# Antibody variants against nitrogen regulatory protein P-II

Target, nitrogen regulatory protein P-II from the Terrabacteria group: MAENMKALFVIVNAGFSEQIVEVAQKHGARGATVIPARGTGKKFVKVLGIQYEPEREILLSVVEDEIAHKIAADVKENYGKATPTNGLCFILPVSDYLFKD

Starting antibody Fv, with heavy (H:) and light (L:) chains each numbered sequentially: VH: QVQLVQSGAEVKKPGSSVKVSCKASGGSSNLYMTSWVRQAPGQGLEYLGYIIPVIDLDNYNEKFKGRVTITADKSTSTAYMELSSLRSEDTAVYYCARKELIFPPGKPEPAVWGQGTMVTVSS VL: DVVMTQSPLSLPVTLGQPASISCRSSQSLLSRMGNNSLNWFQQRPGQSPRRLIYKGSIRASGVPDRFSGSGSGTDFTLKISRVEAEDVGVYYCMQDLRFPFTFGQGTKLEIK

Predicted complex (target, then binder):
Amino acid sequence: MAENMKALFVIVNAGFSEQIVEVAQKHGARGATVIPARGTGKKFVKVLGIQYEPEREILLSVVEDEIAHKIAADVKENYGKATPTNGLCFILPVSDYLFKD
Amino acid sequence: QVQLVQSGAEVKKPGSSVKVSCKASGGSSNLYMTSWVRQAPGQGLEYLGYIIPVIDLDNYNEKFKGRVTITADKSTSTAYMELSSLRSEDTAVYYCARKELIFPPGKPEPAVWGQGTMVTVSS
Amino acid sequence: DVVMTQSPLSLPVTLGQPASISCRSSQSLLSRMGNNSLNWFQQRPGQSPRRLIYKGSIRASGVPDRFSGSGSGTDFTLKISRVEAEDVGVYYCMQDLRFPFTFGQGTKLEIK
């Protein structure tokens, strides 16, 4: 049966993408891209009249479907919204022709 | 090869808004980031923000917070940047740039820029 | 914001000779993934910018091999081994480790 590749996005608070890279590698991911982000969080903090938005990092990894779901489950269980990591996962399809030579 | 074509030059009055479009052709995936960058006459480059349409995530340089809105229409492969409350110092060429987030192993990361859109803000 | 400082800001070069442009960042650009988040762009007169180098040293598609990038952390260099007439323009470094992404001031390369 042909492998079904997925794009896994994991959005975390800044400083926590390294932990998520380790989680992804544990489940078999071979690489990841980290994209810095701001203003994607669910809350804003005002301090002395200044509006703060938490800095986020976006981890993108292309993995087999089974691996994507294992990583997403691990993140949801251990690095989710109630943790300092505040991780959020998306698993999306990827076009096959991007990986053919 | 992806190509980006932007909307035409605009002349605007202070206090108004402008919306610049950026249409992609020849793209191969929905996993991309579109950035907006501007360049005032005789000046360097300034980053405005980006959008990743597939996860509906936009992000803005705090310098422009409240005045910049970046959107995308996935069905037409078109990104938009709207700048409101225009001032004379917003006169610039506005560029979109697209980066593929996923590309074949061993191949260079694809990235392209649009031709630029001159926005002139004057009384 | 990460401050990017280029040197020199004006670079007259004799055709056929090498050119070197320095870029320094106020913070290390070495990512947690072990890559330097540093890009070099070329803007020819009257044209859009085009990317020459990403991740500090990797040439973008279609970029001649006379362009090379080196450096790590806070100090980066773009080199052109033999300047050609078509290389006239302004060169920008840009960091993409921390949002917002920021550019250097630009280095204007001219033929003497």

All structures and effects described here were predicted by a model, not measured, and real binding may differ.

Mutant 1. The changes evaluated were H:serine 29 to asparagine, H:leucine 57 to glycine and L:leucine 97 to phenylalanine. This mutant was predicted to bind more weakly than the start, which remained the current lead. H:Ser29 had touched target Tyr97 and Leu98, and H:Leu57 had rested against target Thr40 and Ile58, packing that glycine could not supply. The mutant could not be placed reliably, so the cause stayed uncertain.

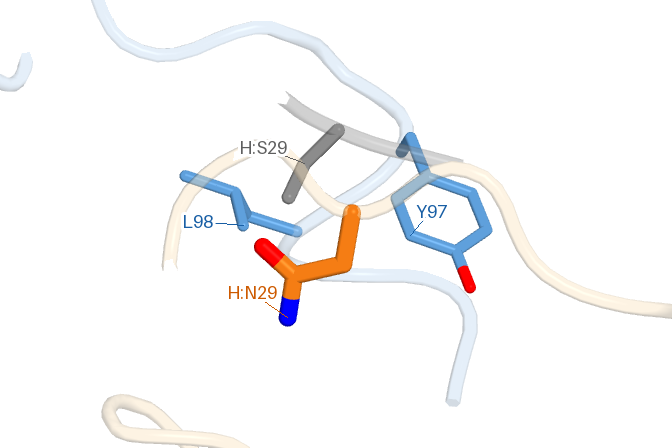
H:serine 29 to asparagine near target Tyr97 and Leu98, with the old side chain gray, the new one orange and target residues blue. These views use one predicted model apiece and draw its polar contacts as dashes; some don't hold up in repeat predictions, and the text doesn't count them.

Mutant 2. A variant was built with H:tyrosine 50 to proline, L:methionine 33 to asparagine, L:arginine 98 to glycine and L:phenylalanine 101 to isoleucine. It was predicted to bind far more weakly than the current lead. H:Tyr50 had hydrogen-bonded to the backbone of target Pro36, L:Phe101 had lain against that proline, and L:Met33 had covered target Val21 and Ala32. Losing the hydroxyl and nonpolar surface may have mattered, but no dependable pose emerged.

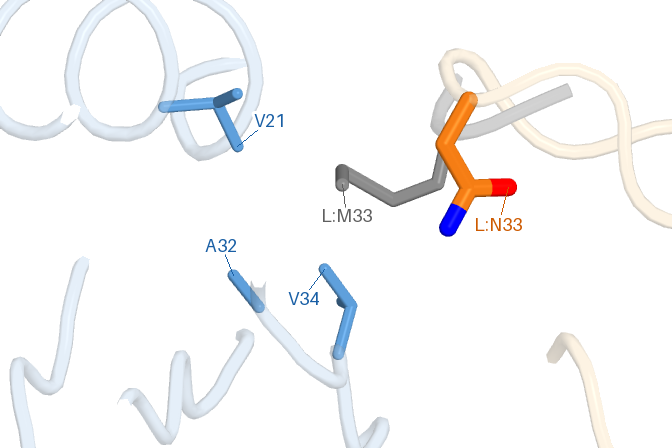
L:methionine 33 to asparagine, laid onto the earlier pose, near target Val21, Ala32 and Val34.

Mutant 3. The binder was modified through H:valine 54 to isoleucine, H:glutamate 100 to valine and H:phenylalanine 103 to valine, and its predicted affinity rose sharply. H:Ile54 still met target Phe9 and Leu92, while H:Val100 grazed target Leu98 in place of H:Phe103. The binder shifted, giving up some packing on target Phe9, Thr40 and Phe90. In return, H:Asn30 hydrogen-bonded to the backbone of target Pro93, the H:Leu101 backbone bonded to target Thr33, and H:Ile52 reached target Ile35. This reseating may have explained the gain, and the mutant became the current lead.

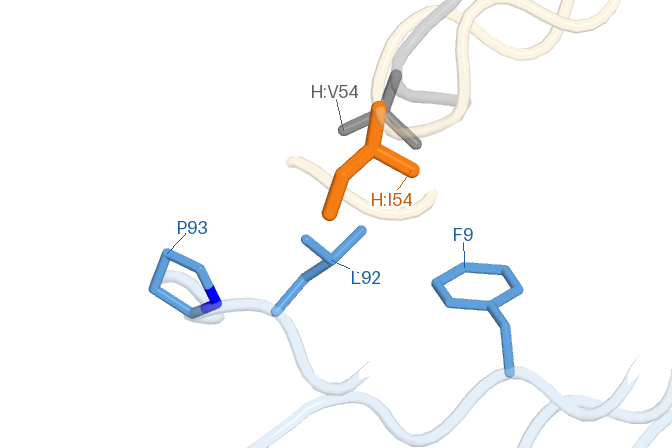
H:valine 54 to isoleucine near target Phe9, Leu92 and Pro93.

Mutant 4. Swapping H:leucine 57 to isoleucine, H:isoleucine 102 to tyrosine and L:phenylalanine 99 to leucine was expected to leave a stronger binder. H:Ile57 settled against target Ile58, and L:Leu99 packed along target Pro36, Ala37 and Arg38 while retaining a backbone hydrogen bond. H:Tyr102 kept only target Val62 of isoleucine's partners, but H:Asn30 gained a backbone bond to target Ser95. A closer fit along the target's strands plausibly helped, and these changes were carried forward.

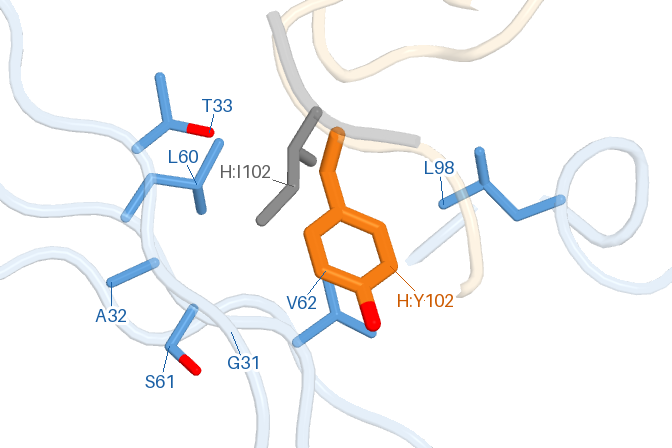
H:isoleucine 102 to tyrosine near target Ala32, Leu60, Ser61 and Val62.

Mutant 5. With H:proline 104 to tryptophan, L:leucine 99 to aspartate and L:phenylalanine 101 to leucine, the modelled interaction suffered greatly relative to the current lead. H:Trp104 found new contacts with target Arg30, Leu98 and Phe99. However, L:Asp99 only skimmed target Pro36 through Arg38, and L:Leu101 let go of Pro36. Nonpolar packing on this strand apparently mattered more than a negative charge near its arginine.

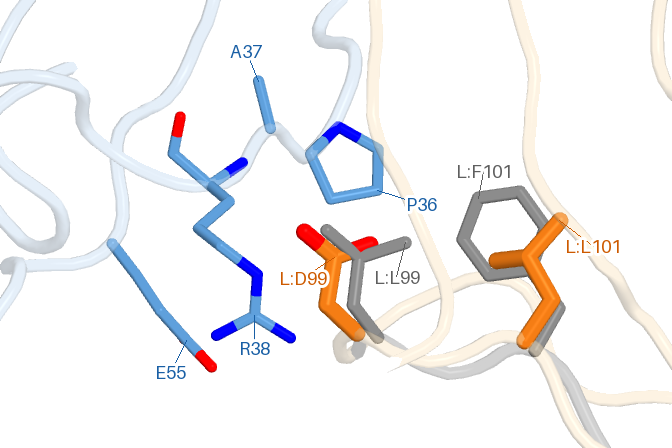
L:leucine 99 to aspartate and L:phenylalanine 101 to leucine near target Pro36, Ala37 and Arg38.

Mutant 6. The changes evaluated were H:serine 29 to lysine, H:leucine 31 to methionine, H:tyrosine 102 to leucine and H:lysine 107 to glutamate. Predicted binding was far weaker than the current lead's. H:Lys29 reached target Tyr97 and H:Leu102 met target Leu60 and Val62, but H:Met31 lost target Val94. Neighbouring H:Asn30 lost hydrogen bonds to target Pro93 and Ser95, suggesting a loosened hold on that loop.

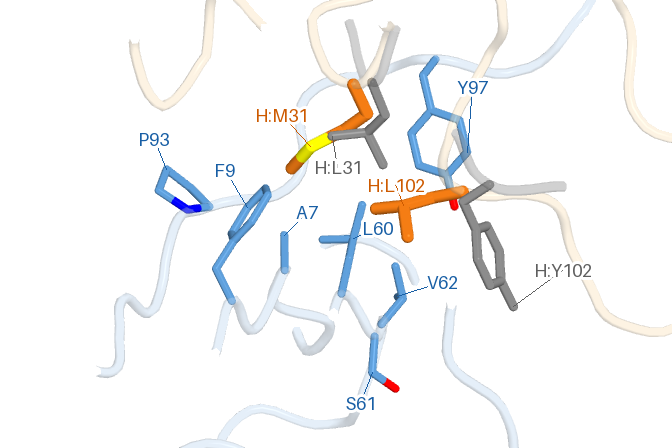
H:tyrosine 102 to leucine and H:leucine 31 to methionine near target Ala7, Phe9, Leu60 and Val62.

Mutant 7. A variant was built from the current lead with H:leucine 31 to glutamate, H:isoleucine 54 to leucine and L:aspartate 96 to asparagine. It was much the weaker predicted binder. H:Glu31 left the nonpolar patch of target Ala7, Phe9 and Val94 for Ser95 and Tyr97, perhaps because burying a charge was costly. The pose moved and H:Asn30 again lost hydrogen bonds, while the other changed residues kept their partners.

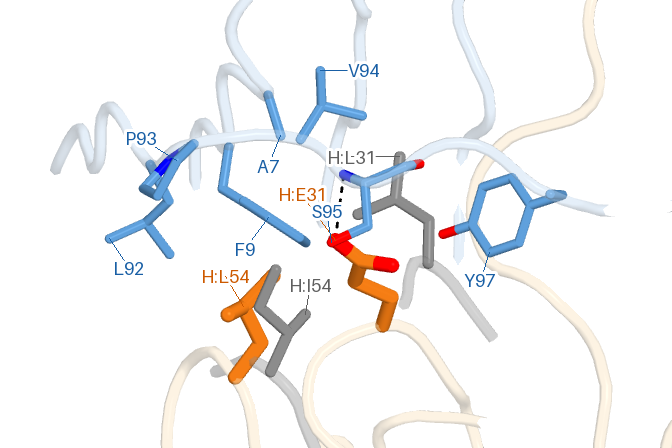
H:leucine 31 to glutamate and H:isoleucine 54 to leucine near target Phe9, Leu92, Val94 and Ser95.

Mutant 8. Swapping H:serine 28 to threonine, H:isoleucine 52 to threonine and L:leucine 99 to phenylalanine was expected to weaken the current lead's binding. The smaller, more polar H:Thr52 lost target Ile35, and L:Phe99 only brushed the strand that leucine had covered. A shift in pose also brought L:Arg98 close to target Arg38, where like charges may have repelled.

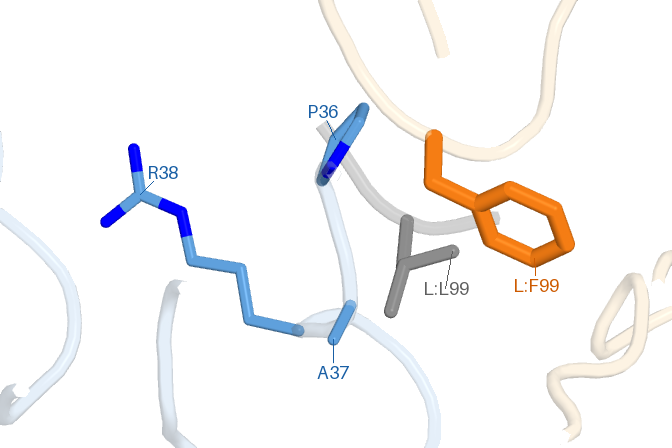
L:leucine 99 to phenylalanine near target Pro36, Ala37 and Arg38.

Mutant 9. The current lead was modified through H:tyrosine 102 to methionine, L:leucine 97 to glutamate and L:phenylalanine 101 to leucine, and its computed affinity fell. H:Met102 spread over target Ala32 and Leu60 through Val62, and L:Arg32 gained a salt bridge to target Glu18. Yet L:Leu101 lost target Pro36, as in mutant 5. Aromatic rings often sit well against proline, so that loss may have outweighed the gains.

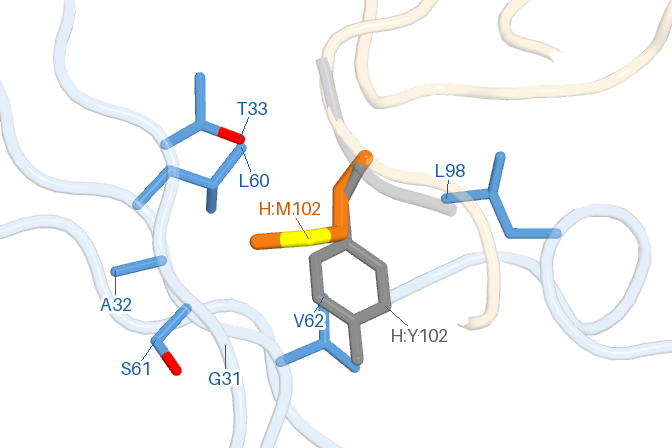
H:tyrosine 102 to methionine near target Ala32, Leu60, Ser61 and Val62.

Mutant 10. With H:tyrosine 50 to leucine, H:asparagine 59 to leucine and L:phenylalanine 101 to methionine, the predicted interaction suffered badly against the current lead. Leucine side chains could not supply the former hydrogen bonds to the backbone of target Pro36 and Arg38, and L:Met101 also lost Pro36. The binder moved, bringing H:Ile55 to target Val47 and Leu48, which apparently did not compensate.

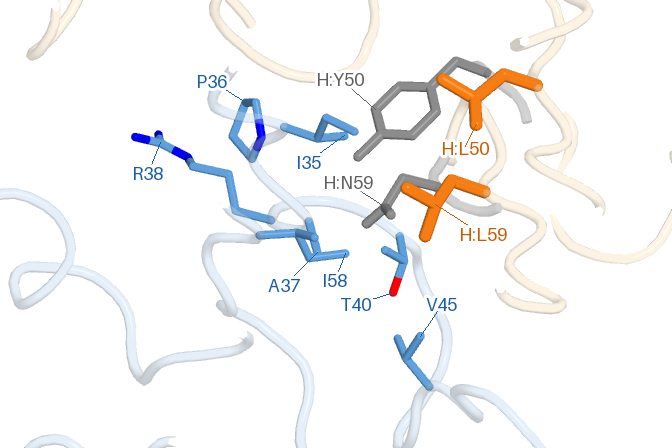
H:asparagine 59 to leucine and H:tyrosine 50 to leucine near target Ile35 through Arg38.

Mutant 11. The changes evaluated were H:asparagine 59 to tyrosine, H:lysine 107 to aspartate, L:arginine 32 to threonine and L:methionine 33 to leucine. This mutant was predicted to bind more strongly and became the current lead. L:Thr32 hydrogen-bonded to Ser17 on the target's helix, and L:Leu33 added target Thr33 to Val21 and Val34. H:Tyr59 traded a hydrogen bond to target Arg38 for packing against it, while H:Asp107 made no lasting contact. The shorter light-chain side chains may have fitted better, though no change was tested alone.

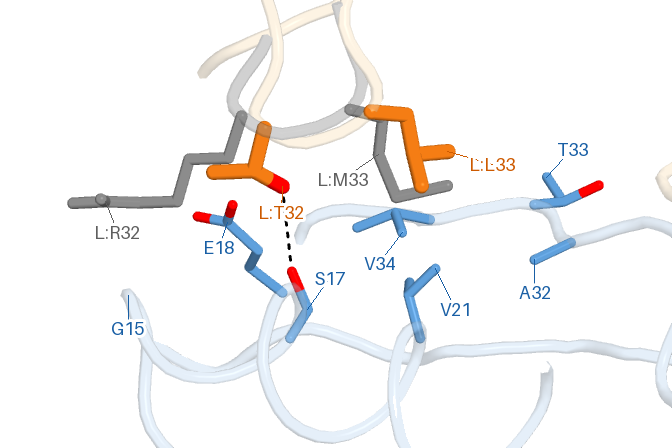
L:methionine 33 to leucine and L:arginine 32 to threonine near target Ser17, Glu18, Val21 and Val34.

Mutant 12. A variant was built from the current lead with H:leucine 31 to tyrosine, H:aspartate 56 to asparagine and H:proline 105 to glutamine. It was by far the weaker predicted binder. H:Tyr31 hydrogen-bonded to the backbone of target Pro93 while H:Asn30 lost its own bond there, suggesting that the ring crowded its neighbour. Neutral H:Asn56 forfeited a salt bridge with target Lys42, and H:Gln105 lost target Arg30.

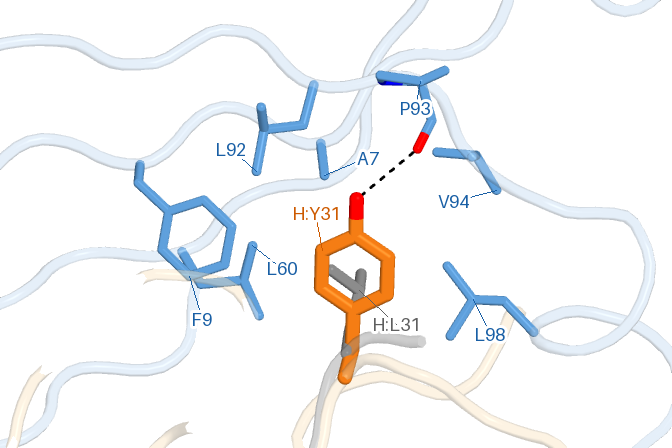
H:leucine 31 to tyrosine near target Ala7, Phe9, Pro93 and Leu98.

Mutant 13. Swapping H:isoleucine 57 to threonine, H:leucine 101 to tyrosine and H:tyrosine 102 to alanine was expected to leave a weaker binder. In the current lead, H:Tyr102 covered target Gly31 and Leu60 through Val62, a surface alanine was probably too small to reach. H:Tyr101 still met target Ile35 and Leu60 but lost the backbone bond to Thr33. The pose shifted, and H:Thr57 exchanged packing on target Ile58 for a hydrogen bond to the backbone of Lys46.

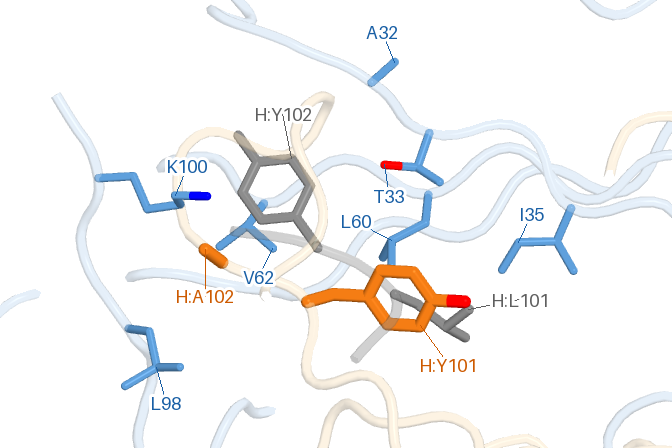
H:leucine 101 to tyrosine and H:tyrosine 102 to alanine near target Thr33, Ile35, Leu60 and Val62.

Mutant 14. The current lead was modified through H:tyrosine 50 to histidine, H:tyrosine 102 to tryptophan and H:valine 103 to leucine, and its predicted affinity fell. H:Trp102 kept tyrosine's partners and added target Ala32, but adjacent H:Leu101 lost target Leu60. H:His50 dropped the hydrogen bond to target Pro36. Either loss could have contributed, while H:Leu103 stayed off the target.

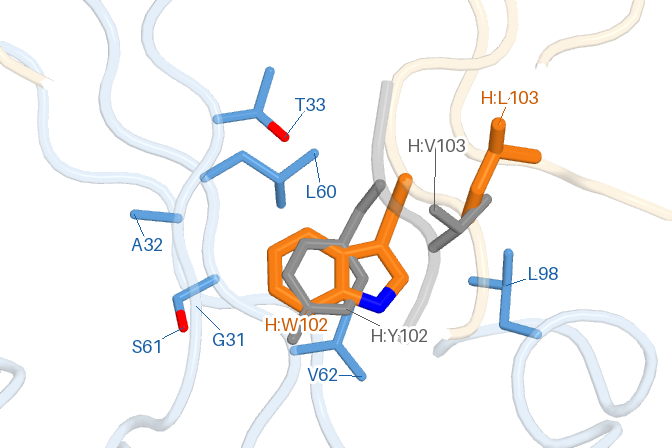
H:tyrosine 102 to tryptophan and H:valine 103 to leucine near target Gly31, Ala32, Leu60 and Val62.

Mutant 15. With H:serine 28 to valine, H:aspartate 58 to glutamate and L:arginine 98 to tyrosine, the computed interaction was essentially unaffected, and the current lead was kept. The longer H:Glu58 formed a salt bridge with target Lys42, and the H:Val28 backbone bonded to target Ser95. These polar contacts may have gained little over contact with water.

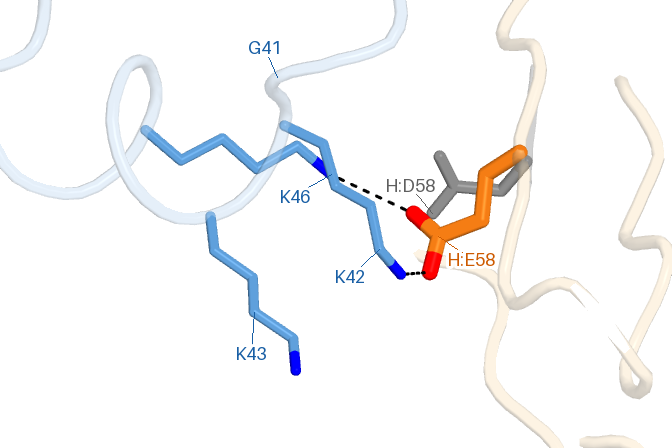
H:aspartate 58 to glutamate near target Gly41, Lys42, Lys43 and Lys46.

Mutant 16. The changes evaluated were H:asparagine 30 to tyrosine, H:proline 104 to alanine, L:threonine 32 to aspartate and L:leucine 99 to tyrosine. Predicted binding was much weaker than the current lead's. H:Asn30 had held target Pro93 through Ser95, and L:Leu99 had lined target Pro36 through Arg38. L:Thr32 had sat against target Glu18, which might repel an aspartate. Without a trustworthy pose, the cause remained open.

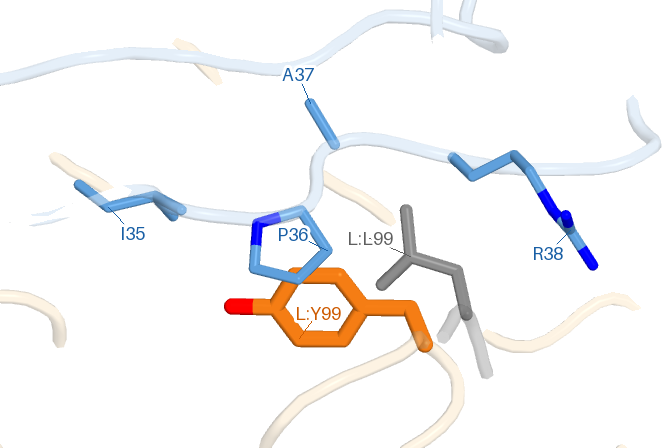
L:leucine 99 to tyrosine near target Ile35 through Arg38.

Mutant 17. A variant was built with H:serine 28 to lysine, H:asparagine 30 to tyrosine and H:tyrosine 102 to asparagine. It was predicted to be a far weaker binder than the current lead. H:Tyr30 kept a hydrogen bond to target Pro93 but lost Val94 and Ser95, and small, polar H:Asn102 gave up the packing around target Leu60. The pose shifted and H:Leu101 lost its bond to target Thr33, so several losses probably added up.

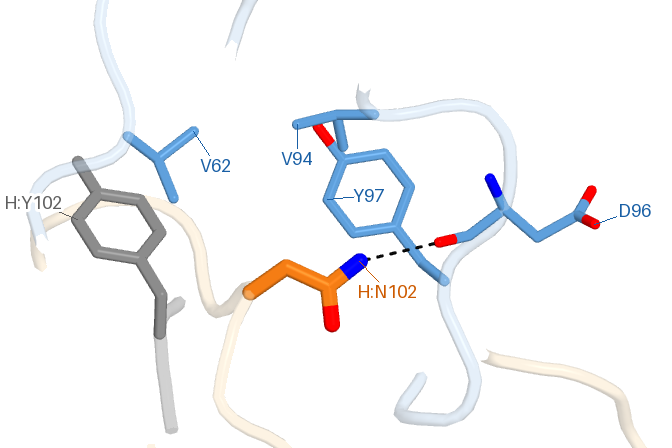
H:tyrosine 102 to asparagine, with the old binder laid onto the new pose, near target Val62, Val94 and Tyr97.

The best design overall was mutant 11, which also carried the changes of mutants 3 and 4 and was predicted to bind far more strongly than the start.

Final sequence: VH: QVQLVQSGAEVKKPGSSVKVSCKASGGSSNLYMTSWVRQAPGQGLEYLGYIIPIIDIDYYNEKFKGRVTITADKSTSTAYMELSSLRSEDTAVYYCARKVLYVPPGDPEPAVWGQGTMVTVSS VL: DVVMTQSPLSLPVTLGQPASISCRSSQSLLSTLGNNSLNWFQQRPGQSPRRLIYKGSIRASGVPDRFSGSGSGTDFTLKISRVEAEDVGVYYCMQDLRLPFTFGQGTKLEIK

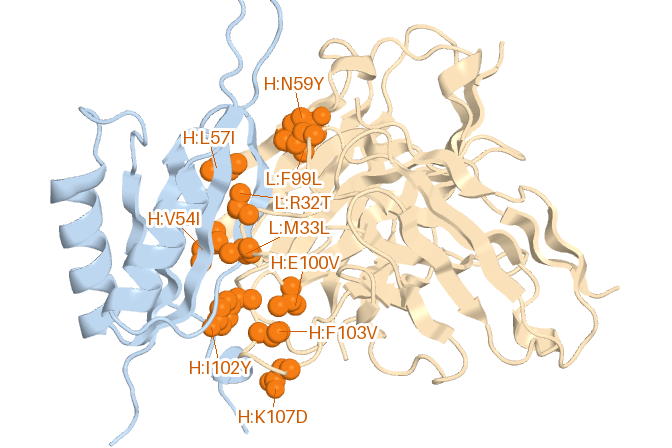
The whole final complex, with the target pale blue, the binder pale orange and side chains that differ from the start as orange spheres.

The predictions favored nonpolar cover for the target's strands. Aliphatic side chains supplied much of it: H:Leu31 on target Ala7 and Phe9, H:Ile54 on Phe9 and Leu92, H:Ile55 and H:Ile57 on Ile58, and H:Ile52 and H:Leu101 on Ile35. H:Tyr102 covered target Leu60 through Val62. Along target Pro36 through Arg38, the favored set was L:Leu99 with the aromatic L:Phe101, H:Tyr50 and H:Tyr59.

They also favored well-placed polar contacts: H:Asn30 with the backbone of target Pro93 and Ser95, H:Tyr50 with that of Pro36, and H:Asp56 with Lys42. At the target's helix, they preferred a small hydrogen-bonding L:Thr32 beside a nonpolar L:Leu33.

The predictions disfavored designs that put charge or bulk at H:31, disturbed H:Asn30, shrank H:102, replaced H:Tyr50 or L:Phe101, or placed an acidic or aromatic residue at L:99. Because every mutant combined several changes, these preferences remained inferences, and added contacts alone did not ensure stronger predicted binding.